Ranking minibinder variants against a TetR-type protein

The target was an HTH tetR-type domain-containing protein.

Target sequence: MPKIVDHDKRREEIALKATEVFLEYGYKNVGMRQLCEQLGMSKSAVYYYYKSKDELFRAATEAIVNFDAGALAHQPLVAEASFEQRVENFVLIYQQVAPRYFQEMQLVSDYIQVIGLENVADDPCMVLANQKYTVMLASYVSANHSRELYTLMLGLLNHQLMMGKELGKEYVSAQVKRYLGEPHR

Starting binder sequence: SMYEANKLSNAGLEKLIKEVEAAIEAIDNADDTDANRAERRQLMIKLIFVRIGLRHRRRQSARRQGRPV

Backbone model:
Amino acid sequence: MPKIVDHDKRREEIALKATEVFLEYGYKNVGMRQLCEQLGMSKSAVYYYYKSKDELFRAATEAIVNFDAGALAHQPLVAEASFEQRVENFVLIYQQVAPRYFQEMQLVSDYIQVIGLENVADDPCMVLANQKYTVMLASYVSANHSRELYTLMLGLLNHQLMMGKELGKEYVSAQVKRYLGEPHR
Amino acid sequence: SMYEANKLSNAGLEKLIKEVEAAIEAIDNADDTDANRAERRQLMIKLIFVRIGLRHRRRQSARRQGRPV
């Protein structure tokens, strides 16, 4: 009997496993050989799906962003969401990312060291991540303030890291309400 | 949620890893639907971050005992 391979499922599995390798070992010191070893796959089998470390890292970046969007899978979009639901949507995104922010920033810093700081603005992985988070905030929190909300999200994530502890749901909610125009506060 | 996972003890994280692994296995034995693929993707990334978190905690404990990392 012929063996049927679901190439989309296999491609996704490779991307997910590579995400763990990048988060554990970073970008700079991980080559395709080490990636293949960690995946338990031959070089040719991996190259069938991904032609370079850069392609695989982009797939890993997208996997992480899509995971964060999963916090909103059952939440209403801005057109259908109440004020309180829009605040909750911001808090859900923050709570999804905050526990992992240090690990992600270690990986981002390692990546920036390789590509060079002058190349960050036009880098496909950096552009992908920034665009997807901004669109997520526009779609679920506020279409009119998505840039400011992204700045606030990054500020809160960095703040909890620098404080070494959670900021708390009430504090995070209060910060986003200033942009959404809380009617009775 | 990752927020709630981060509050668990090391033993709690070990239990969570086993629970997530079992959930992934159950999906792998179920119908191959778009919904099941999406849930599997979420569980896989959750598993990755919980594993990394536990390894980090254990590495920090080794450093406090004077062991090189």

The structures and binding effects described here, however plausible, were all predicted, and none was measured.

The thing to know about the first candidate, Asn6Ser + Ile52Val, is that it strengthened the predicted interaction with the target. Both smaller side chains kept their partners: Ser6, in the binder's first helix, lay against target Pro99, and Val52, in the third, against target Leu23. Binder Met2 also reached target Gln96, and binder Lys7 formed a salt bridge with target Glu166. The first helix may have settled more favorably, though neither mutation could be credited alone. This candidate became the working design.

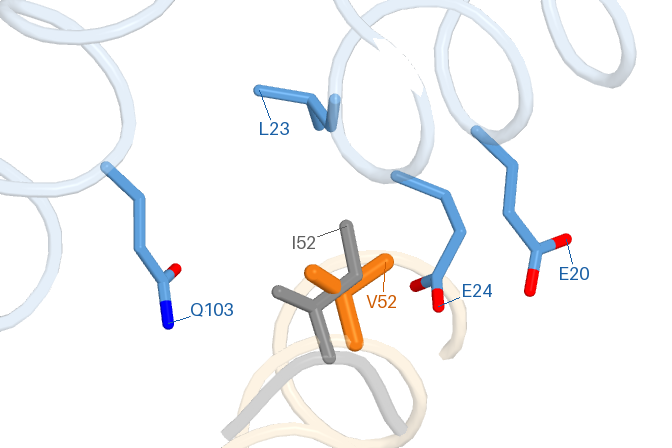
Ile52Val is shown with the old side chain in gray, the new one in orange, and target Glu20, Leu23, Glu24 and Gln103 in blue. Here and below, any dashes link polar atoms that lie close in one sampled model; the text counts only contacts that most of the models share.

According to the prediction, the Gln42Asn + Ile45Tyr variant bound worse than the working design. In the third helix, the shorter Asn42 still touched target Phe67 but lost the hydrogen bond to its backbone. Tyr45 added target Thr19 and Ala63 to isoleucine's partners, Leu16 and Phe67. Either the missing bond or the bulky ring could have been responsible, and the pair was dropped.

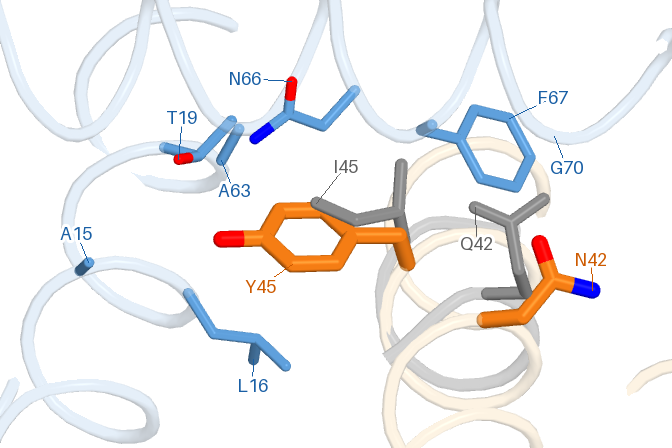
Gln42Asn + Ile45Tyr is shown near target Leu16, Thr19, Ala63 and Phe67.

Modelled engagement of the target by the Lys46Ala variant persisted essentially unchanged. Alanine touched target Phe67 from the third helix as lysine had, suggesting that the long, charged side chain contributed little. The working design retained lysine.

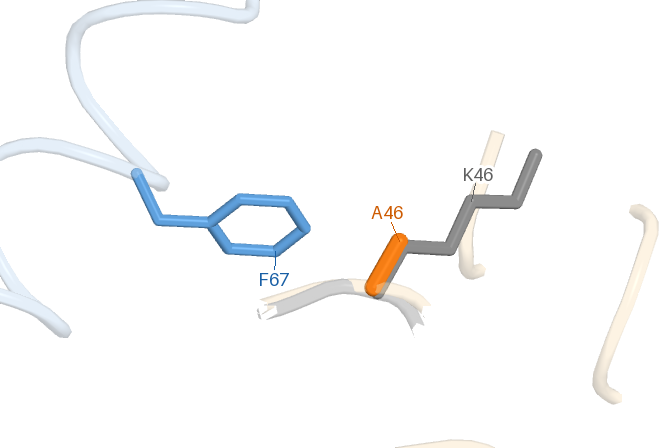
Lys46Ala is shown beside target Phe67.

Val20Leu strengthened the computed interaction and was carried forward. Neither residue at this second-helix position made lasting contact with the target, but binder Ile45 now reached target Ala63. The larger leucine may have adjusted the packing between the binder's helices, and so acted on the interface indirectly.

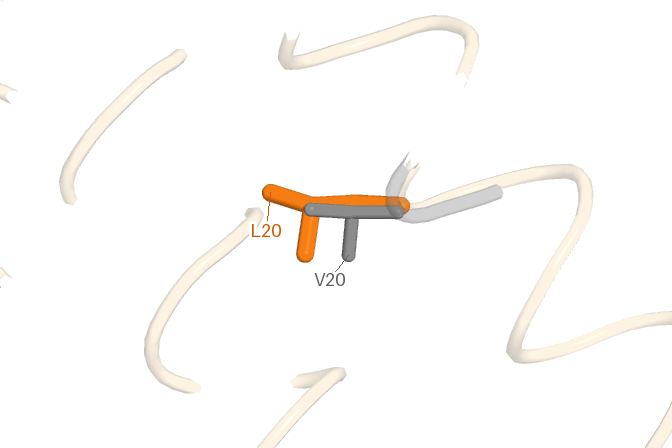
Val20Leu is shown with no target residue near enough to draw.

The Tyr3Glu + Ile45Phe candidate was predicted to bind worse than the working design and was set aside. In the first helix, Tyr3 had hydrogen-bonded to target Glu166; Glu3 bonded to target Gln95 instead and brought a negative charge close to Glu166. Phe45 extended its reach to target Thr19 and Ile64. Charge repulsion and an awkward fit of the rigid ring were both plausible causes.

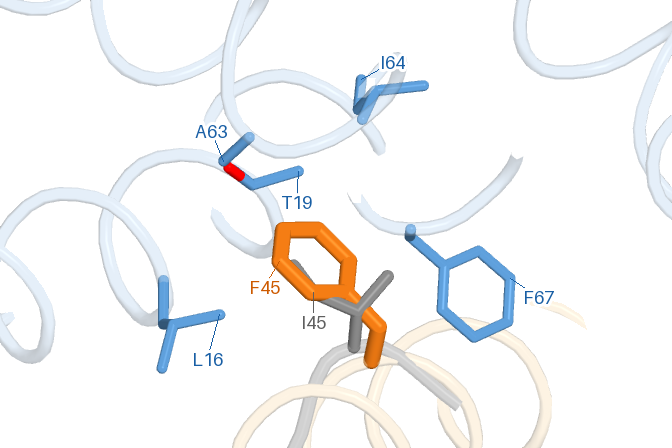
Ile45Phe is shown among target Leu16, Thr19, Ala63, Ile64 and Phe67.

With Lys46Leu, predicted engagement stayed about the same. Leucine rested against target Phe67 just as lysine and alanine had, so a more hydrophobic side chain apparently offered no advantage here. It was not adopted.

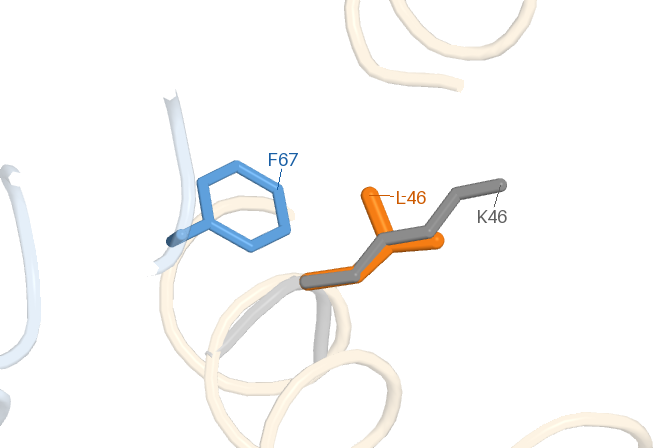
Lys46Leu is shown next to target Phe67.

The thing to know about Lys7Gln is that it left the modelled interaction much as it was. The neutral glutamine gave up the salt bridge to target Glu166, and binder Tyr3 lost its hydrogen bond to the same residue. These links seemed dispensable, perhaps because water competes well for polar groups at a surface. Lys7 stayed in the working design.

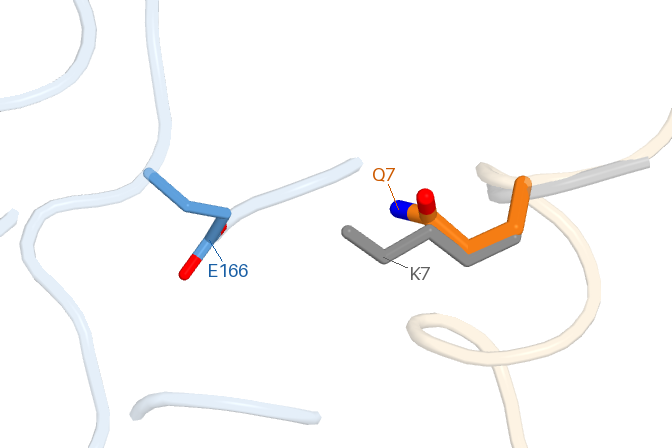
Lys7Gln is shown with target Glu166.

According to the prediction, the Ala11Glu variant bound about as well as the working design. Neither side chain at this second-helix site had a persistent target partner, which probably explained why the added charge was tolerated. Alanine was retained.

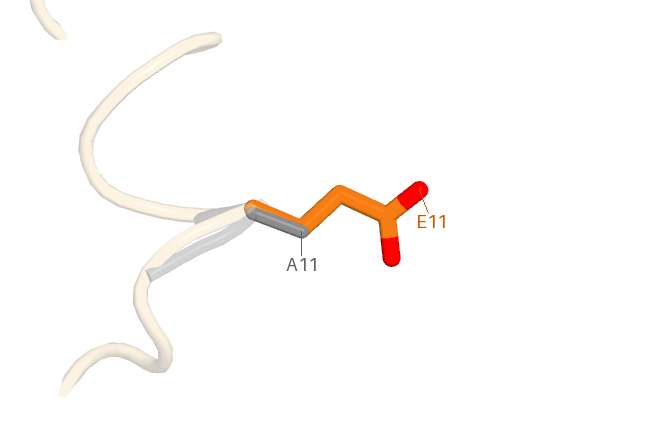
Ala11Glu is shown without target residues, none being close enough.

Computed engagement by the Ile48Tyr variant held roughly steady. The ring kept this third-helix position's contacts with target Leu16 and Glu20 and added target Lys17. Nearby contacts shifted, with binder Ile45 exchanging target Ala63 for Thr19. The site seemed to accommodate extra bulk without rewarding it, and the mutation was not kept.

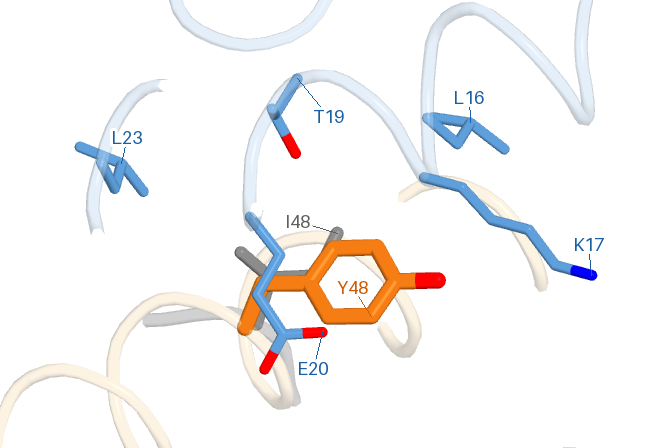
Ile48Tyr is shown near target Leu16, Lys17 and Glu20.

Ile45Tyr, this time alone, weakened the predicted interaction and was rejected. Tyrosine kept target Leu16, Ala63 and Phe67, added Thr19, and hydrogen-bonded to the Leu16 backbone, so its own contacts did not explain the loss. Elsewhere, binder Arg40 came near the similarly charged target Lys9. Fitting a rigid, polar-tipped ring into this largely nonpolar patch may have displaced the helix.

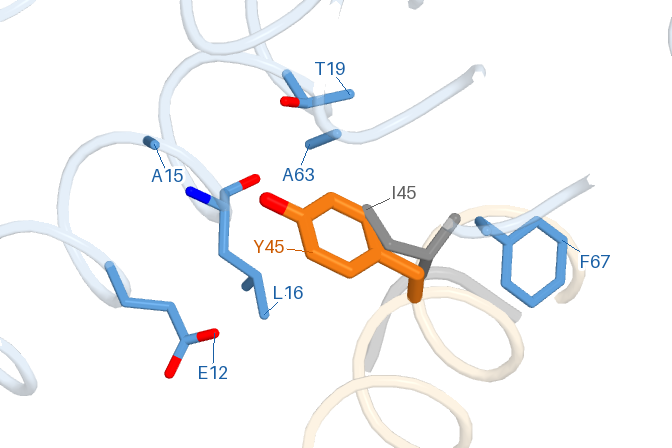
Ile45Tyr is shown among target Leu16, Thr19, Ala63 and Phe67.

The Ile48Glu + Phe49Trp candidate was predicted to bind far worse than the working design. Glu48 hydrogen-bonded to target Thr19, but left Leu16 and put a negative charge beside target Glu20. Its third-helix neighbor Phe49 had touched target Leu23, Ile64, Phe67, Arg100 and Glu104; tryptophan lost Ile64 and Phe67 while gaining Gln103. Repulsion and poorer hydrophobic packing could both have contributed, and both mutations were discarded.

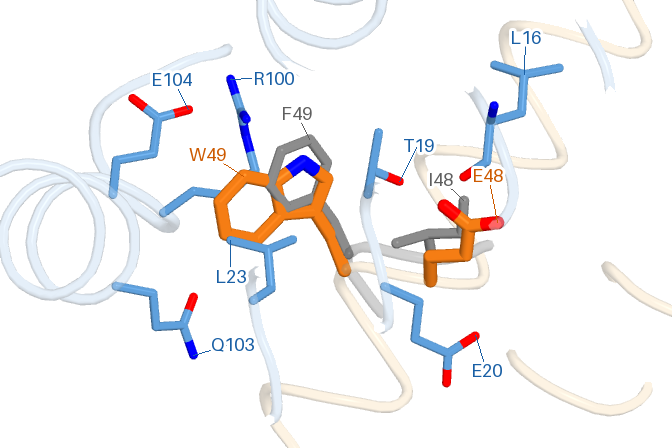
Ile48Glu + Phe49Trp is shown with target Thr19, Glu20, Leu23, Arg100, Gln103 and Glu104.

Modelled engagement by the Ser6Leu + His56Met variant waned. Leu6 lost serine's contact with target Pro99. In the third helix, His56 had leaned on target Phe102, whereas methionine only grazed target Gln106. Binder Met2 also left target Phe67 and Gln96 for Pro99, hinting that the first helix had shifted. The two mutations' effects could not be separated, and neither was kept.

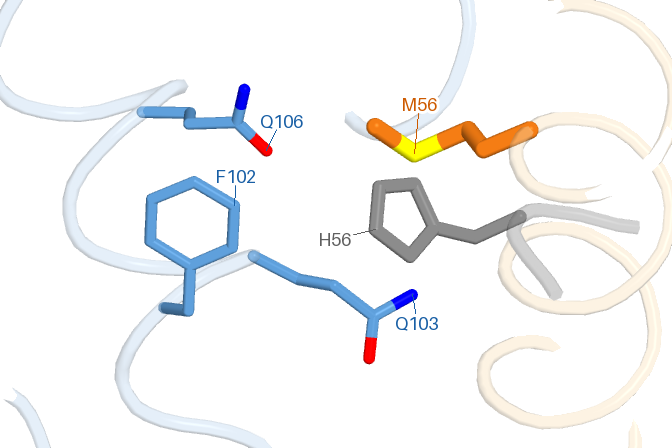
His56Met is shown near target Phe102, Gln103 and Gln106.

The thing to know about Lys7Ala + Arg51Glu is that it weakened the computed interaction. Ala7 lost the salt bridge to target Glu166, while in the third helix Glu51 replaced a salt bridge to target Glu20 with a meeting of like charges. Because Lys7Gln had been tolerated, the charge reversal was the likelier cause, although first-helix contacts with target Gln95 and Pro99 also disappeared. The working design stood.

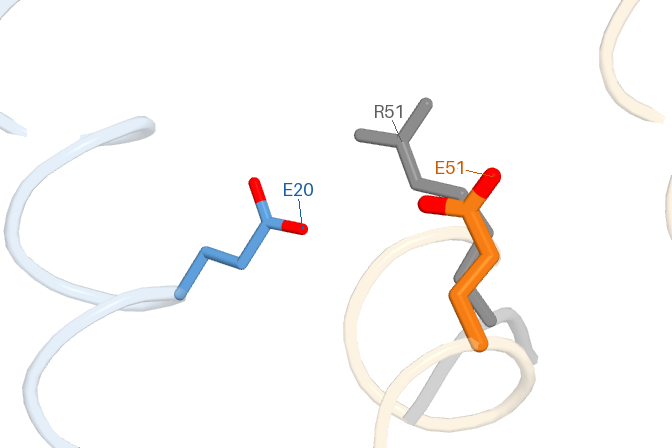
Arg51Glu is shown beside target Glu20.

According to the prediction, the Lys46Trp + Val52His variant bound far worse than the working design, and it was dropped. Trp46 still met target Phe67, and His52 kept target Leu23 while adding Gln103. Binder Arg55 no longer nestled against target Glu24, but these modest changes did not account for so large a loss. Histidine may have been too bulky or polar beside Leu23, or tryptophan too large for an otherwise tolerant site.

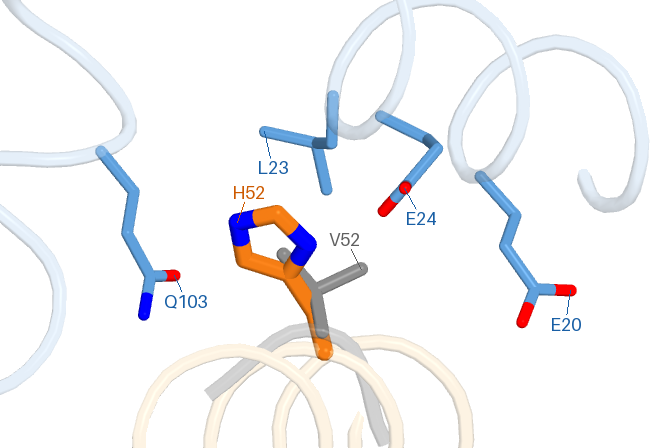
Val52His is shown with target Glu20, Leu23, Glu24 and Gln103.

With Arg37Tyr + Phe49Asp, predicted engagement fell sharply. Early in the third helix, Tyr37 traded a salt bridge with target Asp6 for hydrogen bonds to target Glu12 and the backbone of target Lys9. Asp49 formed a salt bridge with target Arg100 but surrendered all the packing of the phenylalanine ring. That loss probably mattered, though its share was not isolated. Neither mutation was carried forward.

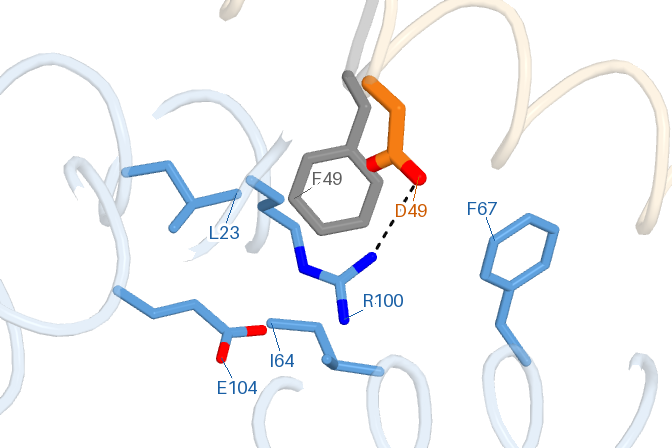
Phe49Asp is shown among target Leu23, Ile64, Phe67, Arg100 and Glu104.

Phe49Arg left the modelled interaction about where it was. Arginine lost target Leu23 and Ile64, yet still lay against target Phe67 and Arg100 and formed salt bridges with target Asp68 and Glu104. The charge pairs plausibly compensated for reduced packing, so an aromatic ring did not appear essential. The working design kept phenylalanine.

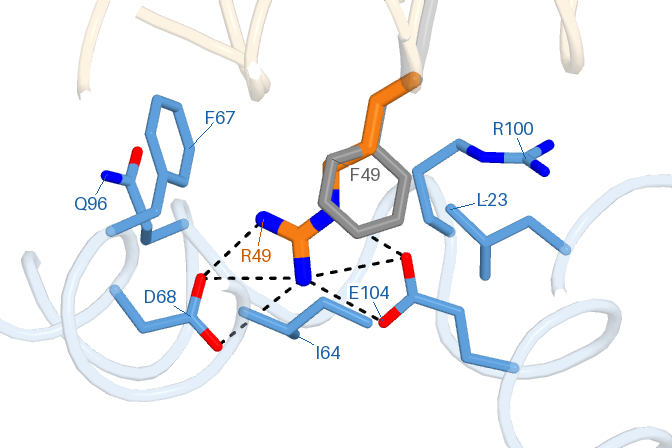
Phe49Arg is shown with target Phe67, Asp68, Arg100 and Glu104.

The Ile45Met variant was predicted to bind better than the working design and replaced it. Methionine kept target Leu16, Ala63 and Phe67 and reached Thr19 and Ile64 as well. Phenylalanine had touched those same residues in a candidate that fared worse, so reach alone was an incomplete explanation. A slender, flexible, nonpolar chain could presumably follow this surface more easily than a ring.

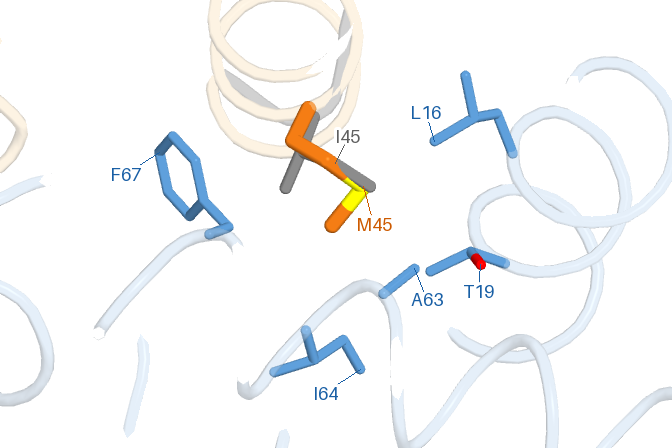
Ile45Met is shown among target Leu16, Thr19, Ala63, Ile64 and Phe67.

Computed engagement by the Tyr3Arg variant persisted with little change. Arginine stayed against target Gln95 and replaced the hydrogen bond to target Glu166 with a salt bridge, while binder Phe49 lost touch with target Glu104. As with Lys7, charge pairing at Glu166 seemed to count for little, and tyrosine was retained.

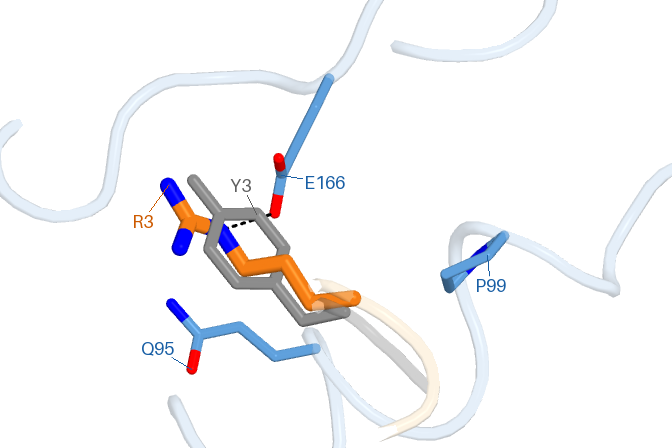
Tyr3Arg is shown near target Gln95, Pro99 and Glu166.

The best design overall carried Asn6Ser + Val20Leu + Ile45Met + Ile52Val. It ranked far above the start in predicted binding, and its interface was modelled with confidence.

Final binder sequence: SMYEASKLSNAGLEKLIKELEAAIEAIDNADDTDANRAERRQLMMKLIFVRVGLRHRRRQSARRQGRPV

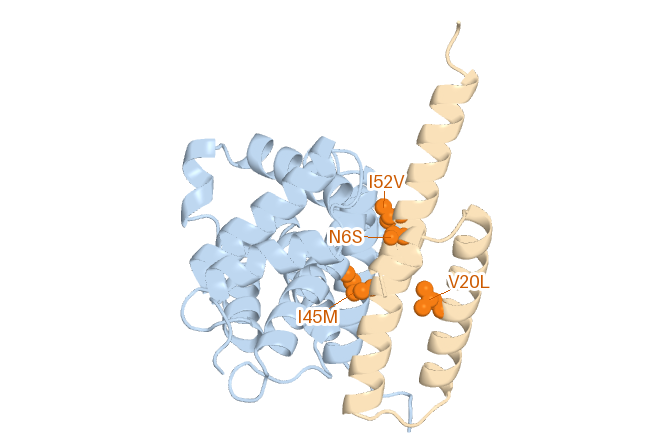
The whole final complex is shown with the target in pale blue, the binder in pale orange, and side chains that differ from the start as orange spheres.

Taken together, the predictions favored a binder whose third helix laid nonpolar side chains across target Leu16, Leu23, Ala63, Ile64 and Phe67. Binder position 45 did best with flexible methionine. Position 49 suited phenylalanine or arginine, both able to reach target Phe67, and position 48 accepted isoleucine or tyrosine. Small residues at 6 and 52, serine and valine, were favored as a pair, and leucine at 20 helped from outside the interface. Around this center, binder Arg37, Arg40, Arg41, Arg51, Arg55 and Arg59 matched an acidic stretch of the target formed by Asp6, Glu12, Glu13, Glu20 and Glu24. Binder positions 3, 7, 11 and 46 tolerated the single mutations tried.

The predictions argued most directly against tyrosine at binder position 45. Less certainly, since the evidence came from paired mutations, they disfavored acidic residues at 3, 48, 49 and 51, phenylalanine at 45, tryptophan at 46 or 49, histidine at 52, and giving up the contacts of binder Ser6, Arg37, Gln42 or His56. A side chain's shape and charge appeared to matter more than how much of the target it touched.